Side-chain swaps in a nanobody against a spore coat protein

The target is a spore coat protein from Eubacteriales: MFKLYQEDMLSFYFNRSLGLEEVLMKKYDFFKKMIKDPILEDMINDFKKNSKEHIKELNDKMKRLGIQ

The starting nanobody, numbered sequentially along its chain: QVQLQESGGGLVQPGGSLRLSCAASGLTVSDYAMGWFRQAPGKEREFVAMISSSVDLTDYADSVKGRFTISRDNGKNTVYLQMDSLKPEDTAVYYCAAQRGLRRAWFFAANYDSWGQGTQVTVSS

This is the structural model for those sequences.
Amino acid sequence: MFKLYQEDMLSFYFNRSLGLEEVLMKKYDFFKKMIKDPILEDMINDFKKNSKEHIKELNDKMKRLGIQ
Amino acid sequence: QVQLQESGGGLVQPGGSLRLSCAASGLTVSDYAMGWFRQAPGKEREFVAMISSSVDLTDYADSVKGRFTISRDNGKNTVYLQMDSLKPEDTAVYYCAAQRGLRRAWFFAANYDSWGQGTQVTVSS
């Protein structure tokens, strides 16, 4: 009972974090279309790379913990 | 109404290649995390590969890395699984699946809302 409740809470927070990272990726793509400065474009690409790494880490953690 | 229809399965010798297709209607593949799963007789359905346009990611099960490639053609609203260097242990029914956006971890079949009927892949010497 208590362990199952903890897994449900972790599932909620981890899946919400995946959703937030997806929103952030969409914002980077939108903002990138408006940028004309190559330095700023490179900075946005770095932010996207970091976000993708976070997404992979969240998914891998949930897999290791068996949390859906 | 969402429909996913797999095709391209068949009988192939070890070391051979097949390309599976998943044609979608009722959804736009670029708005979904699209996955391939497989189920061998007597086993649970297992994750094979995923592609998501919204986060620009692909991922693969360790057992297929380097041999399988997932891709998509948005113009045809279709996802593909190119399977090379096939082994007898790849024998299974392969299913295409979809979850809207990337809202849940993609390794778990329970997190996908839409499924195809499956296509049989048999690798036999």

All structures and outcomes here come from computed predictions, not measurements.

What happens when the starting design, the first template, takes the swaps V55T and R103D? Binder Val55, in CDR2, rests against target Glu22, Met25 and Ile55, while Arg103, in CDR3, grazes target Asn15.

Result: Predicted binding is weaker, and the candidate cannot be placed reliably. A less hydrophobic position 55 or the reversed charge at 103 could be responsible.

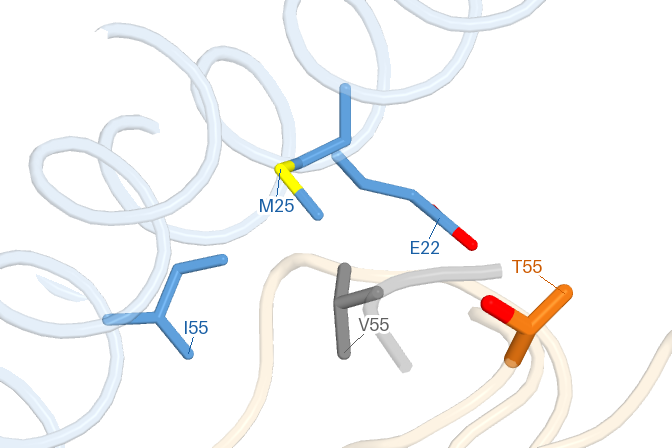
V55T overlaid on the template pose, with the old side chain gray, the new one orange, and target Glu22, Met25 and Ile55 blue. The close-ups each come from a single predicted structure, whose polar contacts are dashed; the text goes by what most predictions agree on, which may be fewer bonds.

How does S54T fare? Binder Ser54, in CDR2, touches target Glu22 and hydrogen-bonds to it.

Result: The prediction is essentially unchanged, so the template stays. Threonine keeps the hydroxyl and the bond, and its added contact with target Lys26 brings no evident benefit.

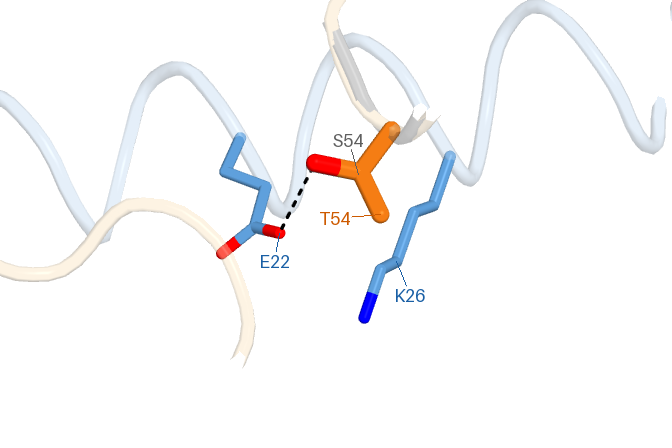
S54T beside target Glu22 and Lys26.

What follows from G101T with N111I in CDR3? Binder Gly101 only brushes target Glu22, as binder Asn111 does target Gln68.

Result: The calculation strongly disfavors the pair and finds no dependable pose. Such faint contacts do not explain the loss; either residue may help shape the loop.

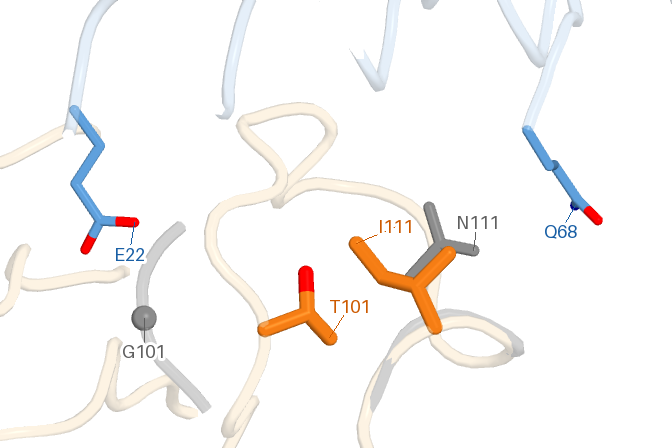
G101T and N111I overlaid on the template pose near target Glu22 and Gln68.

What does L102R do? Binder Leu102, in CDR3, has a backbone hydrogen bond with target Glu22.

Result: The candidate comes out far behind in the prediction, its placement uncertain. Although the nearby glutamate offers an opposite charge, the long arginine may not fit this part of the loop.

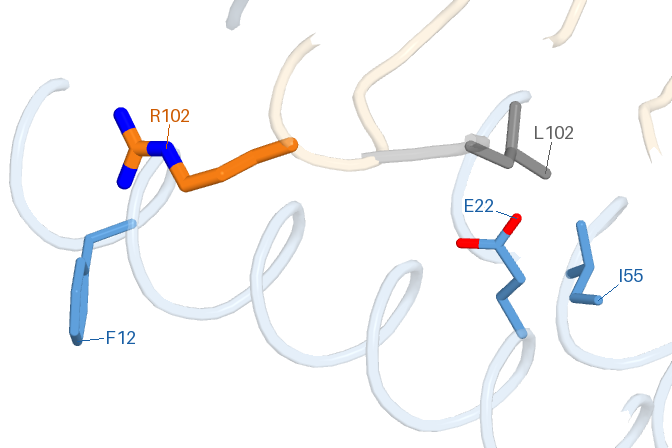
L102R overlaid on the template pose with target Phe12, Glu22 and Ile55.

How do V55F and A105I perform together? Binder Val55 meets target Glu22, Met25 and Ile55. Ala105, in CDR3, lies against target Met62 and makes a backbone hydrogen bond to target Asn15.

Result: Predicted binding is much weaker, and no reliable complex emerges. Both swaps add bulk, so crowding at either site is plausible.

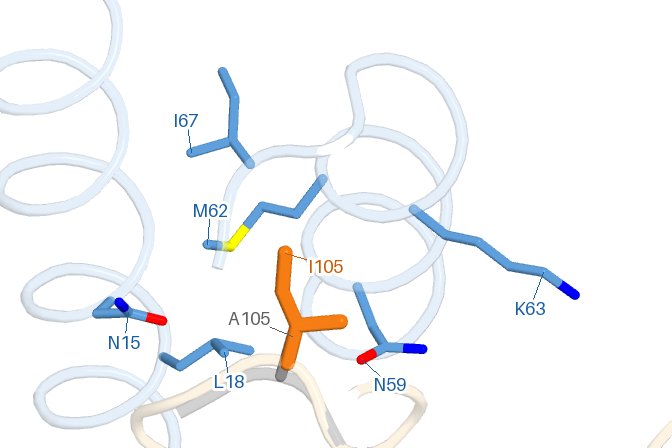
A105I overlaid on the template pose among target Asn15, Leu18, Asn59 and Met62.

What about S54D with A105L? Binder Ser54 hydrogen-bonds to target Glu22, and binder Ala105 sits by target Asn15 and Met62.

Result: This candidate is heavily disfavored by the calculation and lacks a trustworthy pose. Aspartate may repel the glutamate, or leucine may be too large.

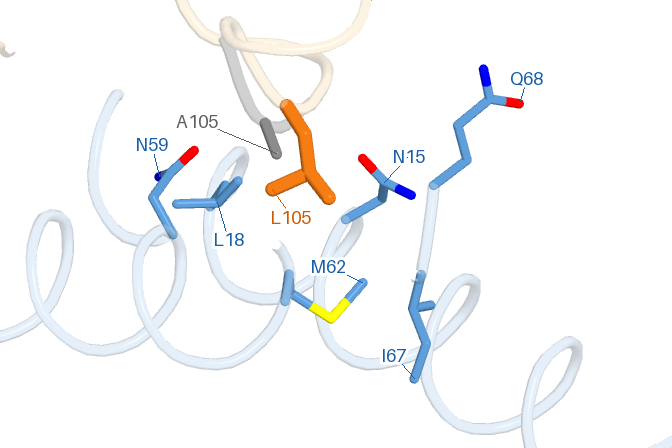
A105L among target Asn15, Leu18, Asn59 and Met62.

Where do D56W and L57A leave the design? In CDR2, Asp56 forms a salt bridge and a backbone hydrogen bond with target Lys52, while Leu57 leans on target Lys52, Ile55 and Lys56.

Result: It falls far behind in the prediction, with no settled placement. Removing both the charge partner and much of a hydrophobic side chain probably undermines this patch.

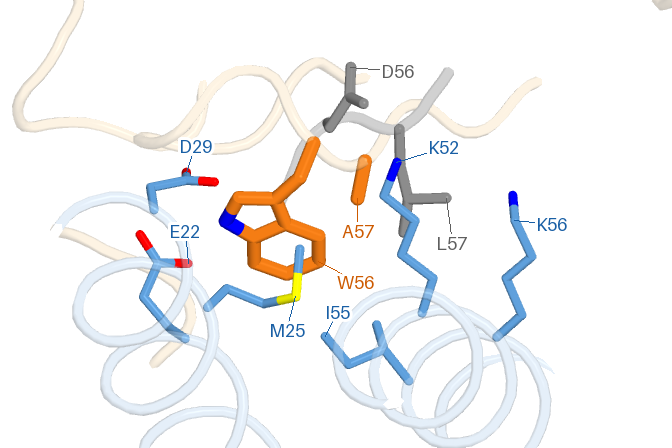
D56W and L57A with target Met25, Lys52, Ile55 and Lys56.

What is the effect of L102S? Binder Leu102 engages target Glu22 through a backbone hydrogen bond.

Result: Predicted binding is stronger, and L102S enters the template. Serine only skims target Asn15, but binder Thr58, Arg103 and Arg104 gain hydrogen bonds involving backbone atoms with target Lys56, Gln68 and Asn15, respectively. Binder Ser54 and Val55 let go of target Glu22. The smaller residue seems to act indirectly, letting the loops resettle.

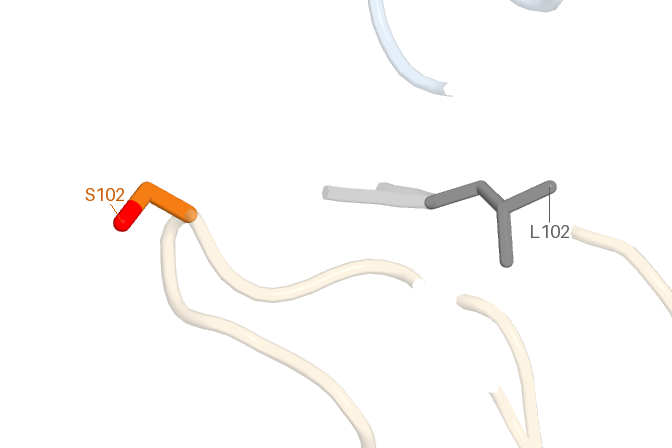
L102S with the old binder overlaid on the new pose and no target residue close enough to draw.

How does R103I compare with this template? Binder Arg103 now hydrogen-bonds to the backbone of target Gln68.

Result: The calculation favors the swap, which is carried forward. Isoleucine nestles against target Leu18 and Glu22, with a backbone hydrogen bond to the latter. Covering this stretch of helix with a hydrophobic side chain apparently outweighs losses at binder Arg104, including a salt bridge to target Glu22.

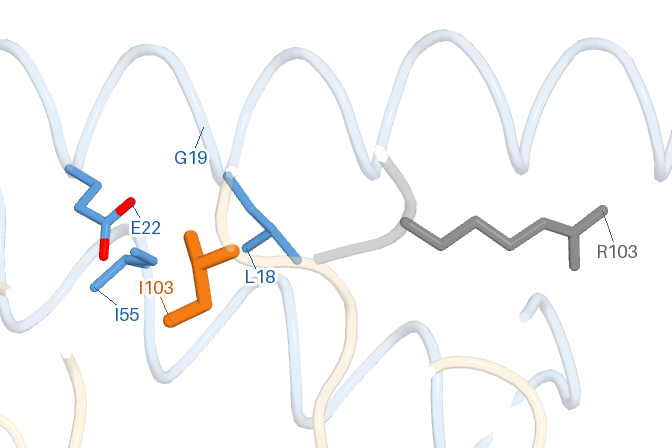
R103I near target Leu18, Gly19 and Glu22, with the old binder overlaid on the new pose.

What comes of F107Y? Binder Phe107, in CDR3, lies against target Asn59 and Lys63.

Result: Predicted binding is weaker. Tyrosine touches the same residues, so the contacts leave the drop unexplained.

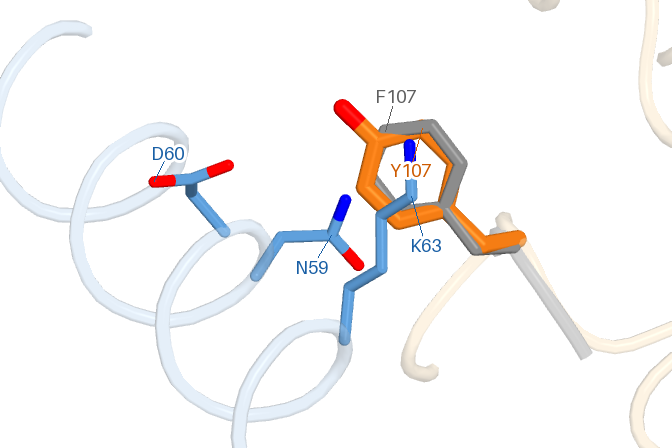
F107Y beside target Asn59, Asp60 and Lys63.

How does a candidate with R104K and F107L do? Binder Arg104 touches target Asn15, and binder Phe107 covers target Asn59 and Lys63.

Result: It comes out far behind in the prediction and cannot be positioned with confidence. The positive charge survives, but losing the aromatic ring or arginine's broad hydrogen-bonding tip may matter.

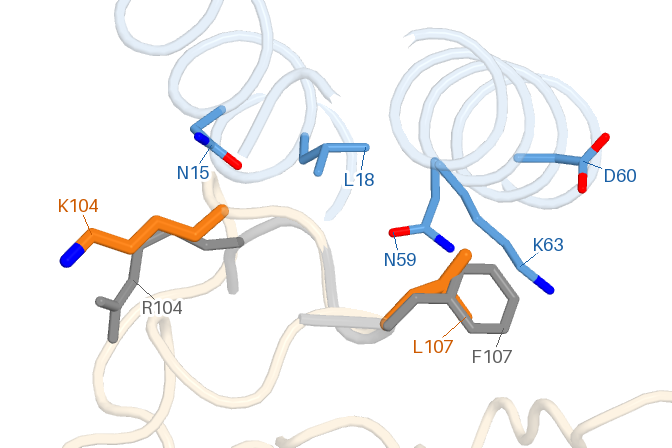
R104K and F107L overlaid on the template pose near target Asn15, Asn59 and Lys63.

What do V55D and S102H bring? In this template, binder Val55 only grazes target Met25, Asp29 and Lys48, and binder Ser102 brushes target Gly19 and Glu22.

Result: The prediction stays about level, and neither swap is kept. Aspartate skims target Asp29, histidine rests on target Gly19, and CDR2 gains contacts with target Met25, Lys26 and Asp29. Loose engagement may make both positions tolerant here.

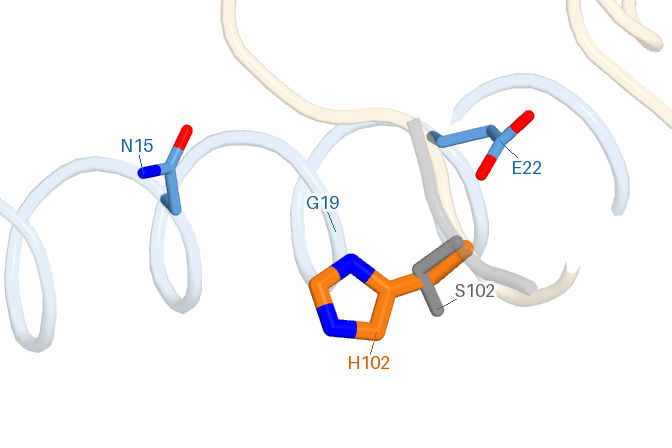
S102H near target Asn15, Gly19 and Glu22.

What happens with F107E? The ring of binder Phe107 contacts target Asn59 and Lys63.

Result: The swap is disfavored by the calculation. Glutamate gains a hydrogen bond to target Asn59 and a salt bridge to target Lys63, but sits near the negative target Asp60, and binder Phe108 loses target Gly66. Repulsion and the missing ring probably cost more than the new bonds return.

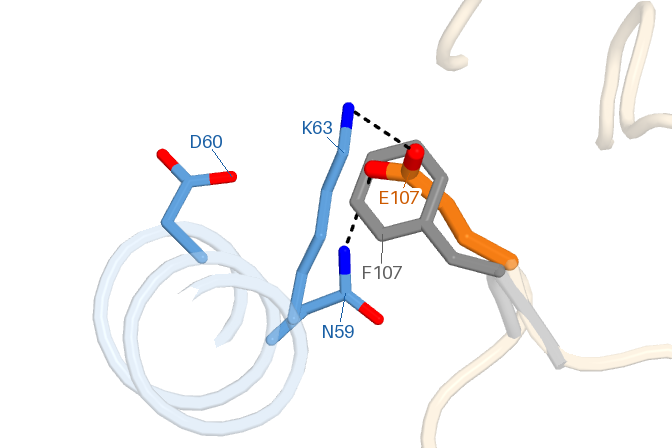
F107E beside target Asn59, Asp60 and Lys63.

How do the CDR3 swaps W106Y and F108S fare? Binder Trp106 touches target Ile55, Lys56 and Asn59, with a backbone hydrogen bond to the last. Binder Phe108 spreads over target Met62, Lys63 and Gly66 through Gln68.

Result: The pair comes out ahead in the prediction and joins the template. Tyrosine keeps the target Asn59 contacts, serine hydrogen-bonds to target Gln68, and binder Phe107 gains target Met62 and a backbone bond to target Asn59. Smaller neighbors may let that ring seat better, though neither swap can be credited alone.

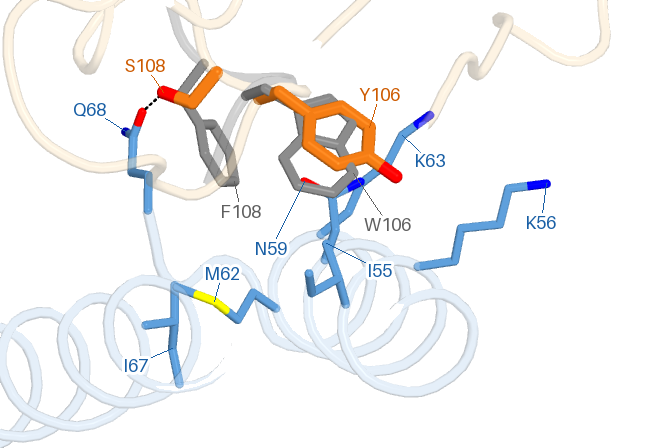
W106Y and F108S with target Ile55, Asn59, Met62 and Gln68.

What does A105W do? Binder Ala105 still meets target Met62 and has its backbone bond to target Asn15.

Result: Predicted binding is much weaker. Tryptophan keeps those contacts and reaches target Ile67 and Gln68, but binder Phe107 and Ser108 lose their hydrogen bonds to target Asn59 and Gln68. The large ring appears to displace its neighbors.

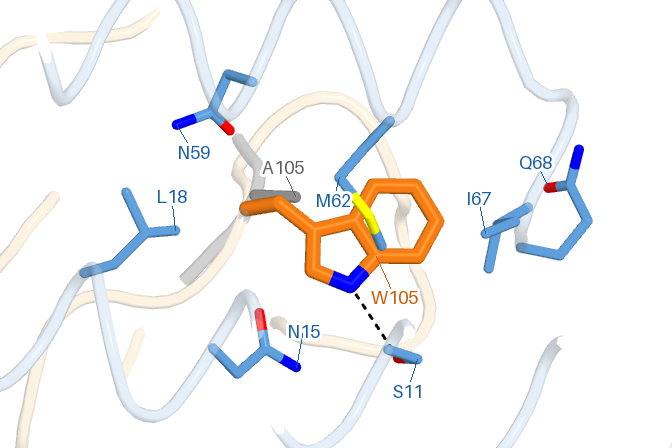
A105W among target Asn15, Met62, Ile67 and Gln68.

What is the outcome of D59N? Binder Asp59, in CDR2, touches target Lys56 and lies near the like charge of target Asp60.

Result: The calculation strongly disfavors it. Asparagine makes no lasting target contact, and binder Ser54 and Val55, which had returned to target Glu22, lose it again. Attraction to the lysine may matter more than repulsion from the aspartate.

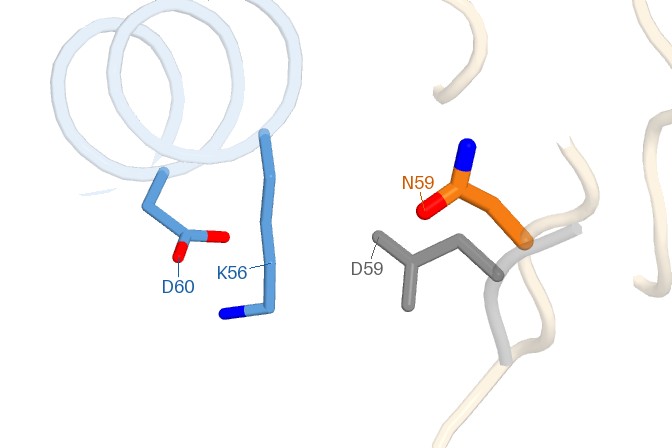
D59N near target Lys56 and Asp60.

How does N111D turn out? Binder Asn111 has only glancing contact with target Asn15 and Gln68.

Result: The candidate lands far behind in the prediction, without a reliable pose. The contacts offer no explanation, though the new charge might disturb the shape of CDR3.

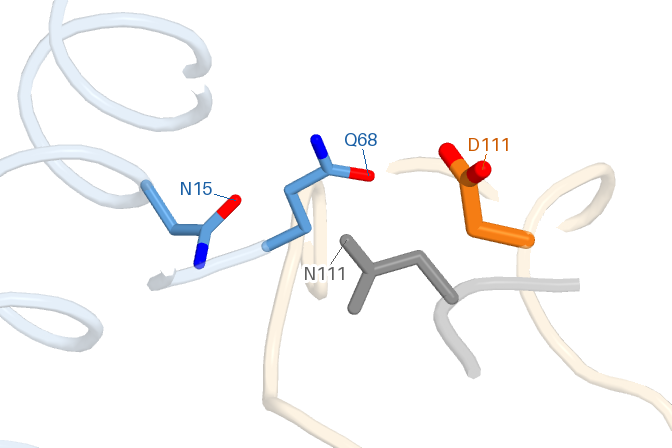
N111D overlaid on the template pose near target Asn15 and Gln68.

What does F107Y do in the present template? Binder Phe107 now touches target Met62, Lys63 and Gln68 and has a backbone bond to target Asn59.

Result: Predicted binding is about the same, so phenylalanine stays. Tyrosine keeps that bond and adds one to the backbone of target Ile67. A partner for its hydroxyl may explain why the earlier penalty disappears.

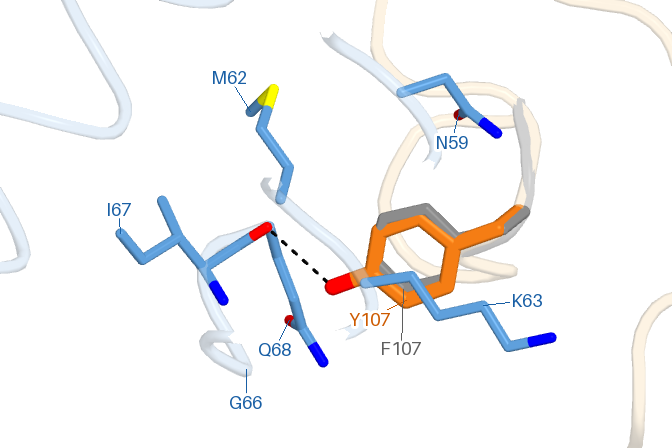
F107Y with target Asn59, Met62, Lys63 and Ile67.

What about S54A with R104K? Binder Ser54 hydrogen-bonds to target Glu22, and binder Arg104 rests on target Asn15.

Result: The calculation finds little difference, and the template stands. Alanine meets target Met25 and lysine keeps target Asn15. Binder Val55 loses its contacts, but binder Ser52 and Ser53 bond to target Glu22, perhaps compensating. This hints that F107L drove the earlier drop with R104K, although the template differed.

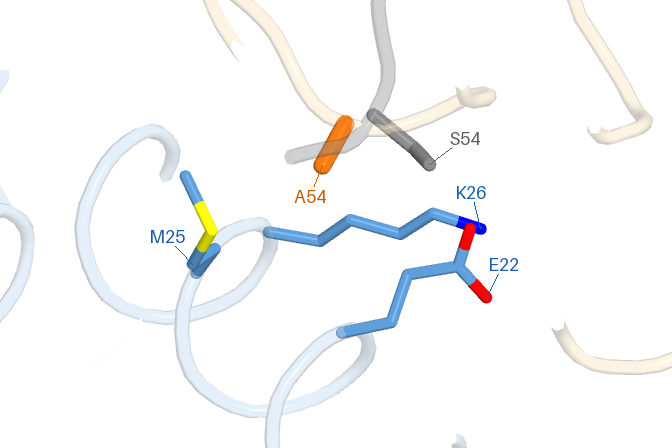
S54A near target Glu22, Met25 and Lys26.

The best design carries L102S, R103I, W106Y and F108S, has a confidently modelled interface, and comes out far ahead of the start in the prediction: QVQLQESGGGLVQPGGSLRLSCAASGLTVSDYAMGWFRQAPGKEREFVAMISSSVDLTDYADSVKGRFTISRDNGKNTVYLQMDSLKPEDTAVYYCAAQRGSIRAYFSAANYDSWGQGTQVTVSS

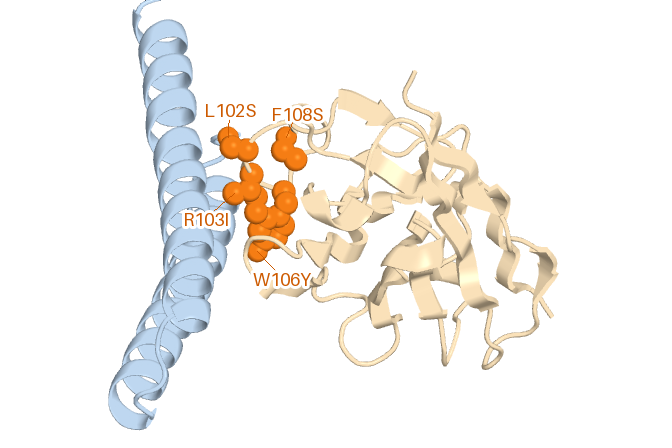
The final complex, with the target pale blue, the binder pale orange and the changed side chains as orange spheres.

Against this target, the predictions favor a CDR3 with hydrophobic Ile103 on target Leu18 and Glu22, small Ala105 by target Asn15 and Met62, and aromatic Phe107 on target Met62 and Lys63. Binder Tyr106 and Ser108 are favored as a pair, meeting target Asn59 and Gln68, and serine suits binder position 102 better than leucine or arginine. In CDR2, they favor keeping acidic Asp56 and Asp59 beside target Lys52 and Lys56, with nonpolar Val55 and Leu57 alongside, although only Asp59 is tested alone. Binder positions 54 and 104 can tolerate modest changes.

The predictions argue against bulk at binder position 105, glutamate at 107 and neutralizing Asp59. They also suggest leaving binder Asn111, and possibly Gly101, alone, however little these touch the target.